The starting design is a nanobody that sets its CDR2 and CDR3 loops against a largely helical patch on a bacterial PEP-utilising enzyme mobile domain-containing protein. All structures and binding effects described here are computed predictions, not experimental observations.

Target sequence: MRFTGVPAEPPPPVSGGETLRGWAAGVGRSTGRARALTEPDPGAIAEGEVLVARATDSSWTPVFLRAGGIVVERGGPLSHAAVVARELGVPAVLNVPAATAALDGRLVTVDGDRGEVVIHREPS

Starting nanobody, numbered sequentially along the chain: QVQLVESGGGLVQPGGSLRLSCAASGFALTEAATGWFRQDPGKEREFVAALSGSLGIAAYADSVKGRFTISRDNAKNTLYLQMNNPKPEDTAVYYCARAKTLRLMRSPGGIDYWGQGTQVTVSS

Predicted structure:
Amino acid sequence: MRFTGVPAEPPPPVSGGETLRGWAAGVGRSTGRARALTEPDPGAIAEGEVLVARATDSSWTPVFLRAGGIVVERGGPLSHAAVVARELGVPAVLNVPAATAALDGRLVTVDGDRGEVVIHREPS
Amino acid sequence: QVQLVESGGGLVQPGGSLRLSCAASGFALTEAATGWFRQDPGKEREFVAALSGSLGIAAYADSVKGRFTISRDNAKNTLYLQMNNPKPEDTAVYYCARAKTLRLMRSPGGIDYWGQGTQVTVSS
């Protein structure tokens, strides 16, 4: 596993963006480019990017190891995503309907403590 | 009090094998993430491999993936690094390390306890 650095300072609160809500899982906050994946391919996500998926199972653990944050459309507190994200210490938000469509390619902040995904409005 | 004591370092031929051990005391290996870093003189310590606490999820630096295997024996409270097919680039002081979560093992700054280190030299 290749590490990417944590940002030098916490990202600022979003101004003028959109917030999606779900079930809080995993601890902390992370900001990164969202990548919606349909298959558990760790090569399809850069170190520190935000994984977005419909659902996950144990075959997705290698992708979780690269992710800086995780958003899943379906899953509860005992799901694979919840258990592994907490064990790894990776911020996660679950039960976010339509997250793959809404987030793919966007710069987002995953707040695993509050159960929020903030979509940042990017200049040019 | 937490202690980590490495052993098993030494001289190894390229293509051979060497197994490092880390005896932990003051905590059970299942309570925290534990792993290995290495350091060349004048450089920062770099991540090699780690296991998460209760689930034992393994993470590896890209440079060692497929060649090194991390494992542990919970009854002996001992962490291992099996170094197969070592290369001259693997020559370094190897340190056992502990962090609260696997994500914190990504950099030296996330480490709360270090061992004293053991030298591994891969002949060129």

In CDR2, S52, G53, S54 and L55 gather around the target's E87, while I57 rests on target T61, V84 and L88. In CDR3, T101, L102 and R103 cover target L88, G89 and V90, where a helix gives way to a loop.

## Candidate 1

T101V+S107D is expected to be a stronger binder than the starting design. Valine exchanges threonine's hydroxyl for a methyl and still lies against target G89, while binder I57 gains contact with target L65. Binder position 107 has no lasting contact in either form. Both replacements enter the baseline, the best design so far.

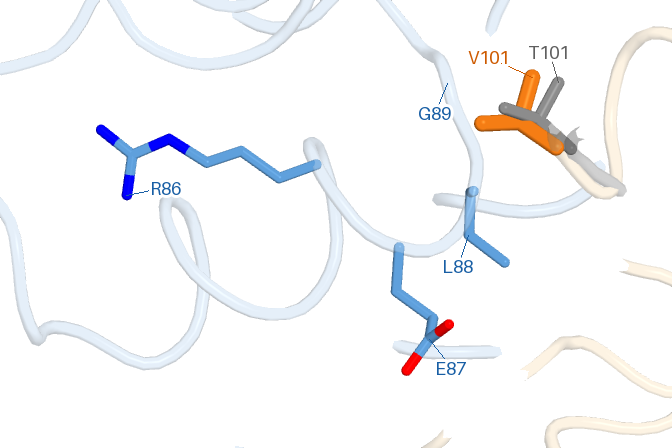
T101V, with the old side chain in gray, the new in orange, and target R86, E87, L88 and G89 in blue. The close-ups each come from a single predicted structure, whose polar contacts are dashed; the discussion ignores those that don't recur across predictions.

## Candidate 2

With L55A+A59F, a much weaker binder is expected. Baseline L55 packs against target E87 and hydrogen-bonds to it through the backbone, while A59 only grazes target L65. The candidate has no reliable pose, so lost leucine packing and crowding by phenylalanine are only possible explanations.

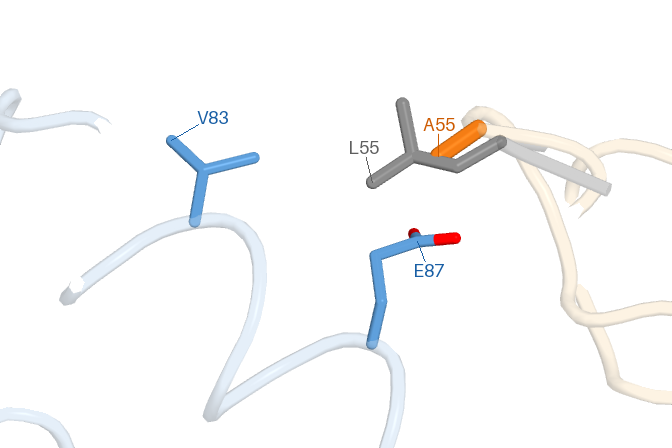
L55A beside target V83 and E87.

## Candidate 3

S54I+R103N+M105L is expected to make a stronger binder. I54 trades serine's side-chain hydrogen bond to target E87 for packing, keeping the backbone bond. N103 leaves target G89 but retains the backbone pairing with L88, adding packing and a further hydrogen bond there, a role that suits a short amide. Binder I57 picks up target V84, and position 105 remains without steady contact. All three replacements are carried forward, their separate contributions unknown.

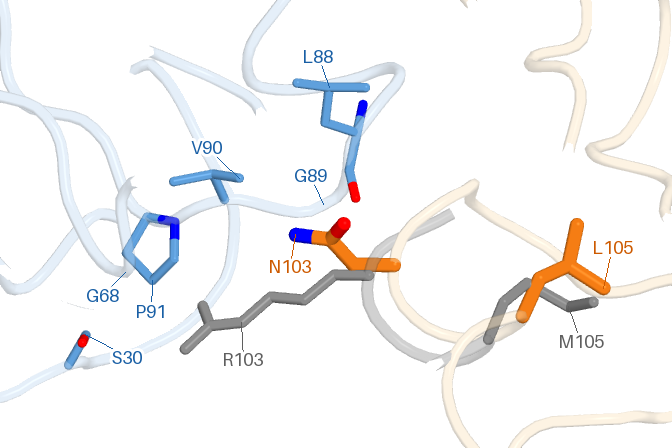
R103N+M105L with target G68, L88, G89 and V90.

## Candidate 4

I57V+V101T is expected to be a much weaker binder. Valine, a carbon shorter than isoleucine, keeps target T61, L65 and L88 but no longer reaches V84. T101 meets only target G89, where V101 also covered E87 and L88. Thinner packing in both loops may explain the decline.

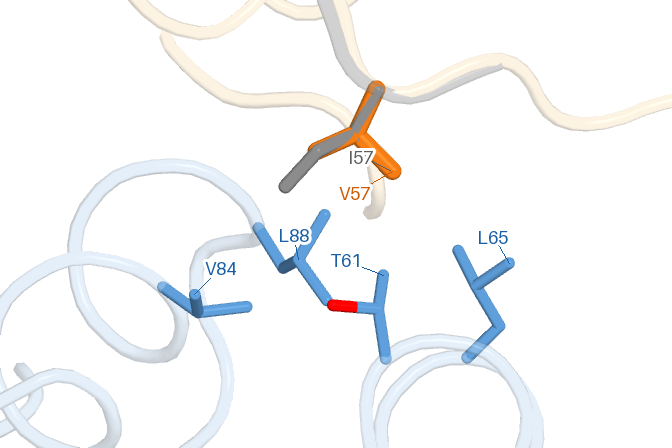
I57V among target T61, L65, V84 and L88.

## Candidate 5

A weaker binder is expected from S52V+I54E+L102W+R106K. Target E87 loses its hydrogen bonds with binder positions 52 and 102 and its packing with 54, which now brings a like charge nearby. W102 reaches target L65, and K106 preserves arginine's salt bridge to target E47 and bond to the L65 backbone. The new contacts apparently cannot offset the losses at E87 and at target V84, which binder L55 and I57 both release.

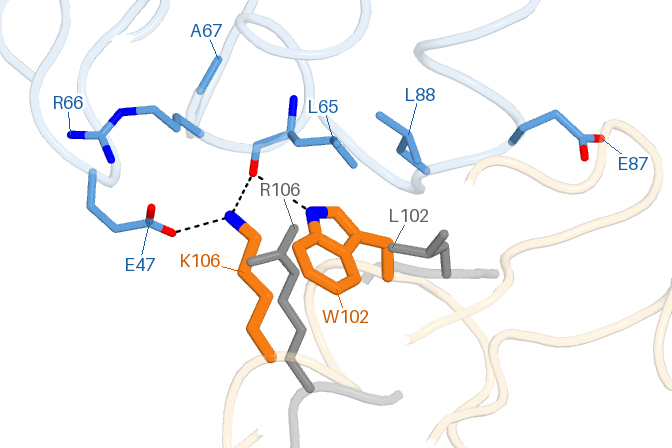
L102W+R106K with target E47, L65, E87 and L88.

## Candidate 6

E31D+S52T+L102G+D107S is expected to give a far weaker binder. In the baseline, S52 bonds to target E87 and L102 lies on target L88, while E31 and D107 make no lasting contact. Glycine removes the leucine side chain and may loosen CDR3, but without a dependable pose the cause remains open.

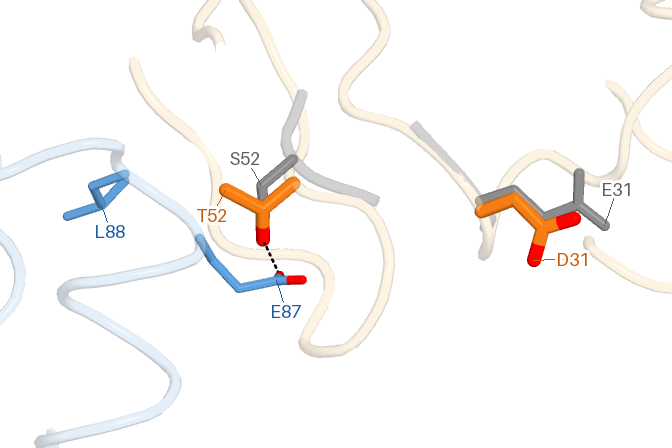
S52T+E31D with target E87 and L88.

## Candidate 7

For I54R+L55M+L102R, the expectation is a much weaker binder. The pose shifts: R54 stops packing on target E87, M55 misses target V84, and R102 exchanges leucine's contacts with target E87 and L88 for G89. Binder I57 and V101 lose packing too. Long, charged side chains seem poor substitutes for compact hydrophobic ones here.

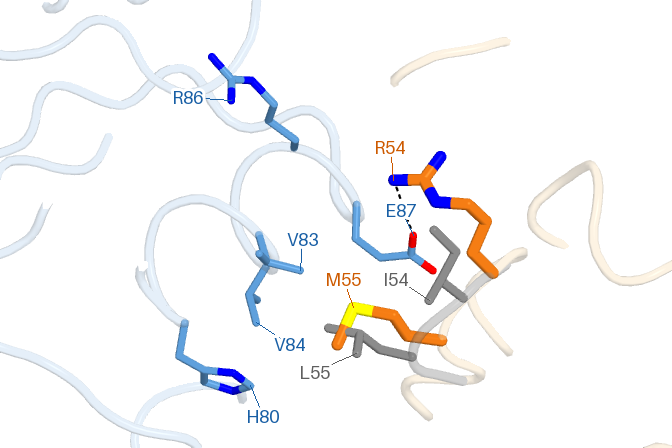
L55M+I54R near target V83, V84, R86 and E87.

## Candidate 8

S52T+V101T+L102D+N103R is expected to be a far weaker binder. All four positions contact target E87 or L88 in the baseline, and the candidate cannot be placed with confidence. Aspartate may be unwelcome beside acidic E87 and nonpolar L88, though its effect is not isolated.

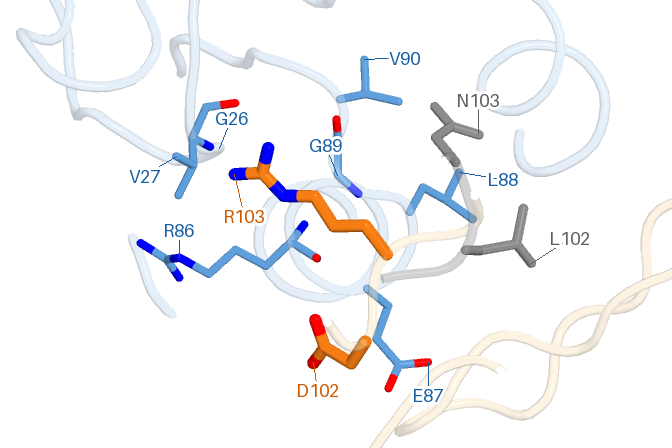
N103R+L102D laid onto the baseline pose, with target E87, L88, G89 and V90.

## Candidate 9

A much weaker binder is expected with S52F+L55R+R106N. The replacements remove the hydroxyl beside target E87, the leucine covering target V83 and V84, and the charge paired with target E47. Any of these could matter, and no trustworthy pose emerges to distinguish them.

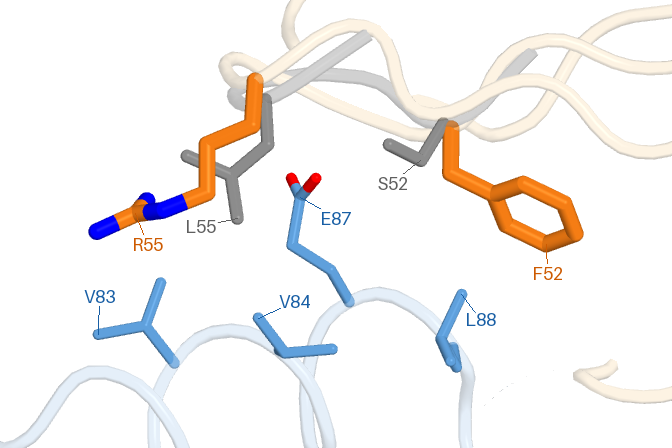
L55R+S52F superimposed on the baseline pose, with target V83, V84, E87 and L88.

## Candidate 10

I57V+A58T is expected to be a weaker binder. V57 again falls short of target V84, whereas binder position 58 merely brushes target L65 before and after. The contacts point to the shortened side chain at 57 as the likelier cause.

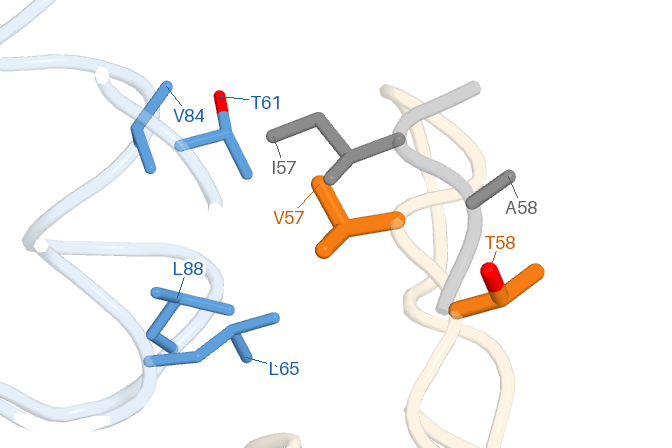
I57V+A58T beside target T61, L65, V84 and L88.

## Candidate 11

G53R+I54S+N103R+D107S is expected to be a binder of about equal strength. R53 bonds to target E87 and the R86 backbone, S54 recovers its side-chain bond to E87, and R103 lies across target G89 and V90. Binder position 107 stays disengaged. Meanwhile, binder L55 loses target V83 and V84, and L102 loses its backbone bond to E87. Gains and losses plausibly cancel, and the baseline is retained.

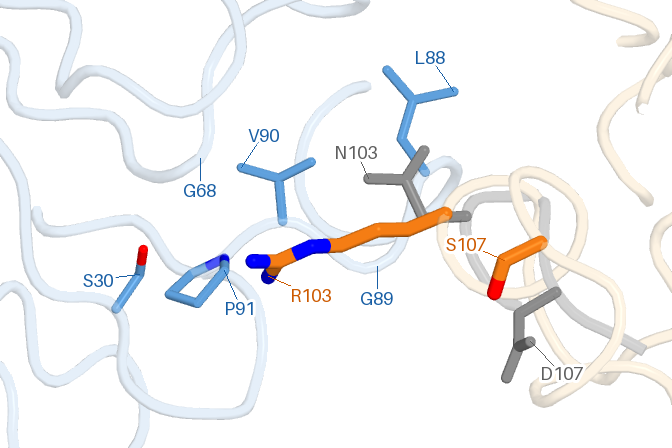
N103R+D107S with target L88, G89, V90 and P91.

## Candidate 12

I54L+I57V+V101A+N103R is expected to yield a much weaker binder. L54 gives up packing on target E87, V57 loses target T61 and V84, and A101 only skims the helix end. R103 reaches target A67 and V90, and binder G53 gains a bond to E87, but R106 loses its bond to target L65. The widespread loss of packing probably outweighs the additions.

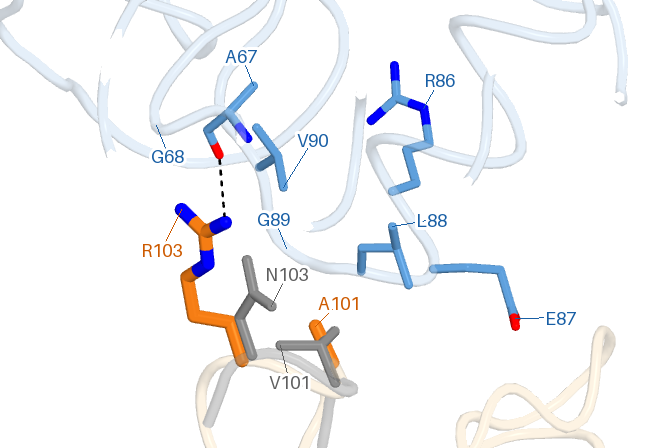
N103R+V101A with target A67, E87, L88, G89 and V90.

## Candidate 13

With S52T+A58T+V101T+I111A, the nanobody is expected to be a stronger binder. T52 keeps a hydroxyl, along with serine's hydrogen bond and packing at target E87, and neighbouring G53 gains a backbone bond to that glutamate. T101 covers target L88 and G89 but loses E87. T58 scarcely meets target L65, and binder position 111 has no steady contact either way.

The contacts explain the gain only partly. S52T, A58T and V101T each also occur in candidates predicted to be weaker, so their company evidently matters. All four replacements join the baseline.

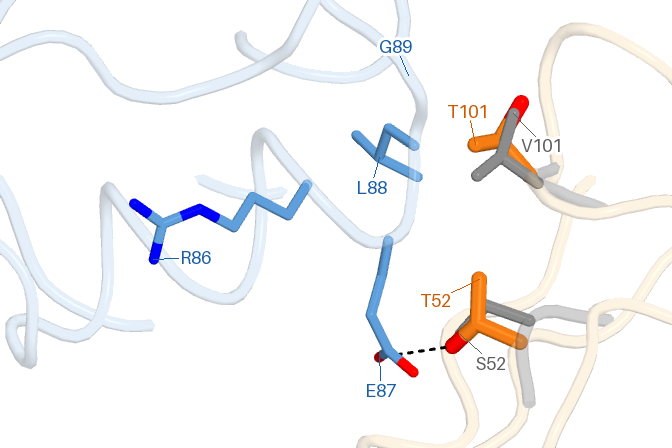
V101T+S52T beside target R86, E87, L88 and G89.

## Candidate 14

T52Y+T101R+R106N is expected to be a far weaker binder. The baseline threonines fit against target E87, L88 and G89, and R106 bonds to the backbone of target L65. Larger residues may crowd the helix end, and asparagine may be too short to reach L65, but there is no reliable pose to confirm either.

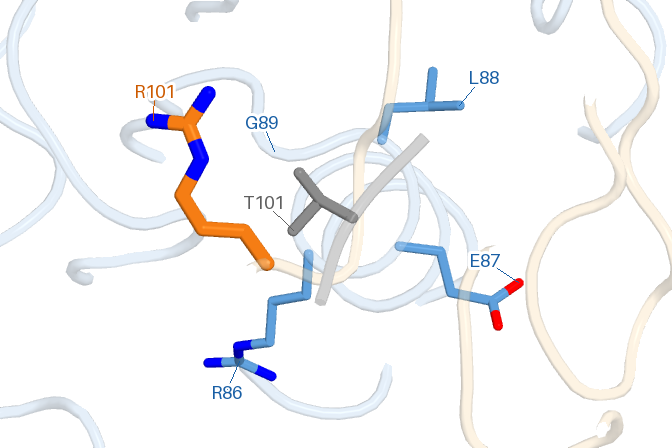
T101R laid onto the baseline pose, with target R86, E87, L88 and G89.

## Candidate 15

From T52A+L102Y+N103Y, a much weaker binder is expected. The tyrosines spread widely, Y102 onto target L65 and Y103 over target G68, G89, V90 and P91. Target E87, however, loses hydrogen bonds with binder positions 52, 53 and 102, as well as packing with I54. Broader coverage appears to be poor compensation for that network.

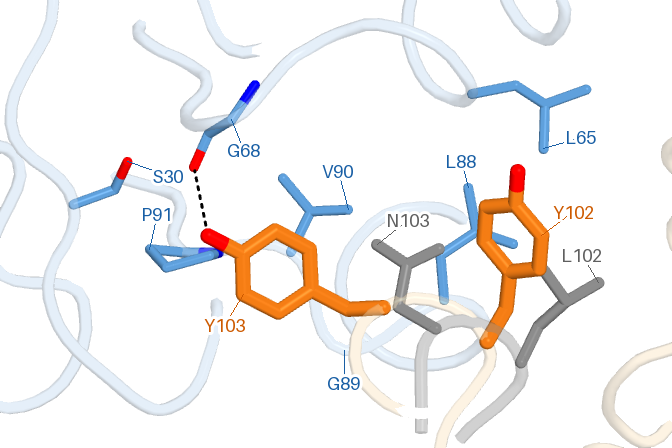
N103Y+L102Y with target L65, G68, L88, G89, V90 and P91.

## Candidate 16

G53A+I57V+R106F is expected to be a much weaker binder. A53 keeps the backbone bond to target E87, but V57 loses target V84 and L88, and binder L55 stops packing on E87. F106, lacking a side-chain donor, forfeits the bond to the target's L65 backbone. Losses in both loops probably contribute.

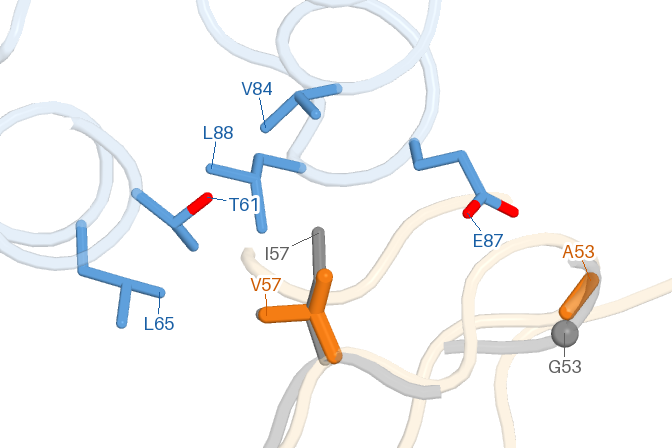
I57V+G53A with target T61, L65, V84, E87 and L88.

## The resulting design

Candidate 13 is the best overall and is expected to be a much stronger binder than the starting design. It carries S52T+S54I+A58T+R103N+M105L+S107D+I111A, with position 101 back at threonine, and its interface is predicted with confidence.

Final sequence: QVQLVESGGGLVQPGGSLRLSCAASGFALTEAATGWFRQDPGKEREFVAALTGILGITAYADSVKGRFTISRDNAKNTLYLQMNNPKPEDTAVYYCARAKTLNLLRDPGGADYWGQGTQVTVSS

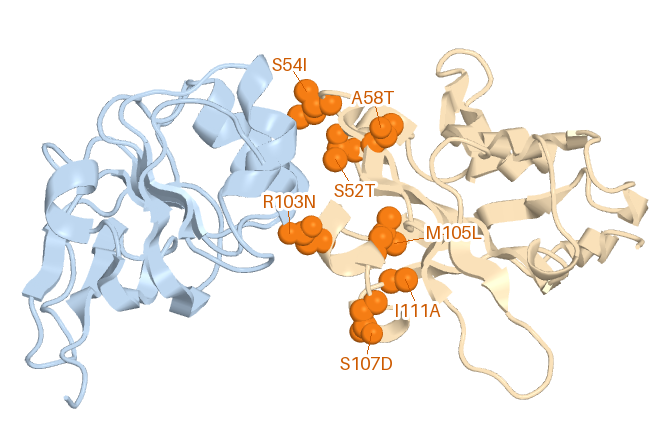
The final complex, with the target in pale blue, the binder in pale orange and side chains that differ from the start as orange spheres.

## What the target asks of a binder

The predictions favor enclosing target E87 with hydrogen bonds, supplied by a small hydroxyl residue at binder position 52 and by the backbone of 53 to 55. Around this polar centre they favor aliphatic packing: I54 against E87 itself, L55 on target V83 and V84, and I57 across target T61, L65, V84 and L88. In CDR3, the preferred arrangement has threonine or valine at 101, leucine at 102 and asparagine at 103 around target L88, with a long hydrogen-bond donor such as R106 reaching the backbone of target L65.

The predictions disfavor every candidate that shortens binder I57, replaces L55 or L102, or puts anything other than serine or threonine at 52. Since replacements always come in groups, these are patterns rather than isolated effects. They counsel against adding bulk or charge at the expense of the bonds to target E87 and the close packing on V84 and L88.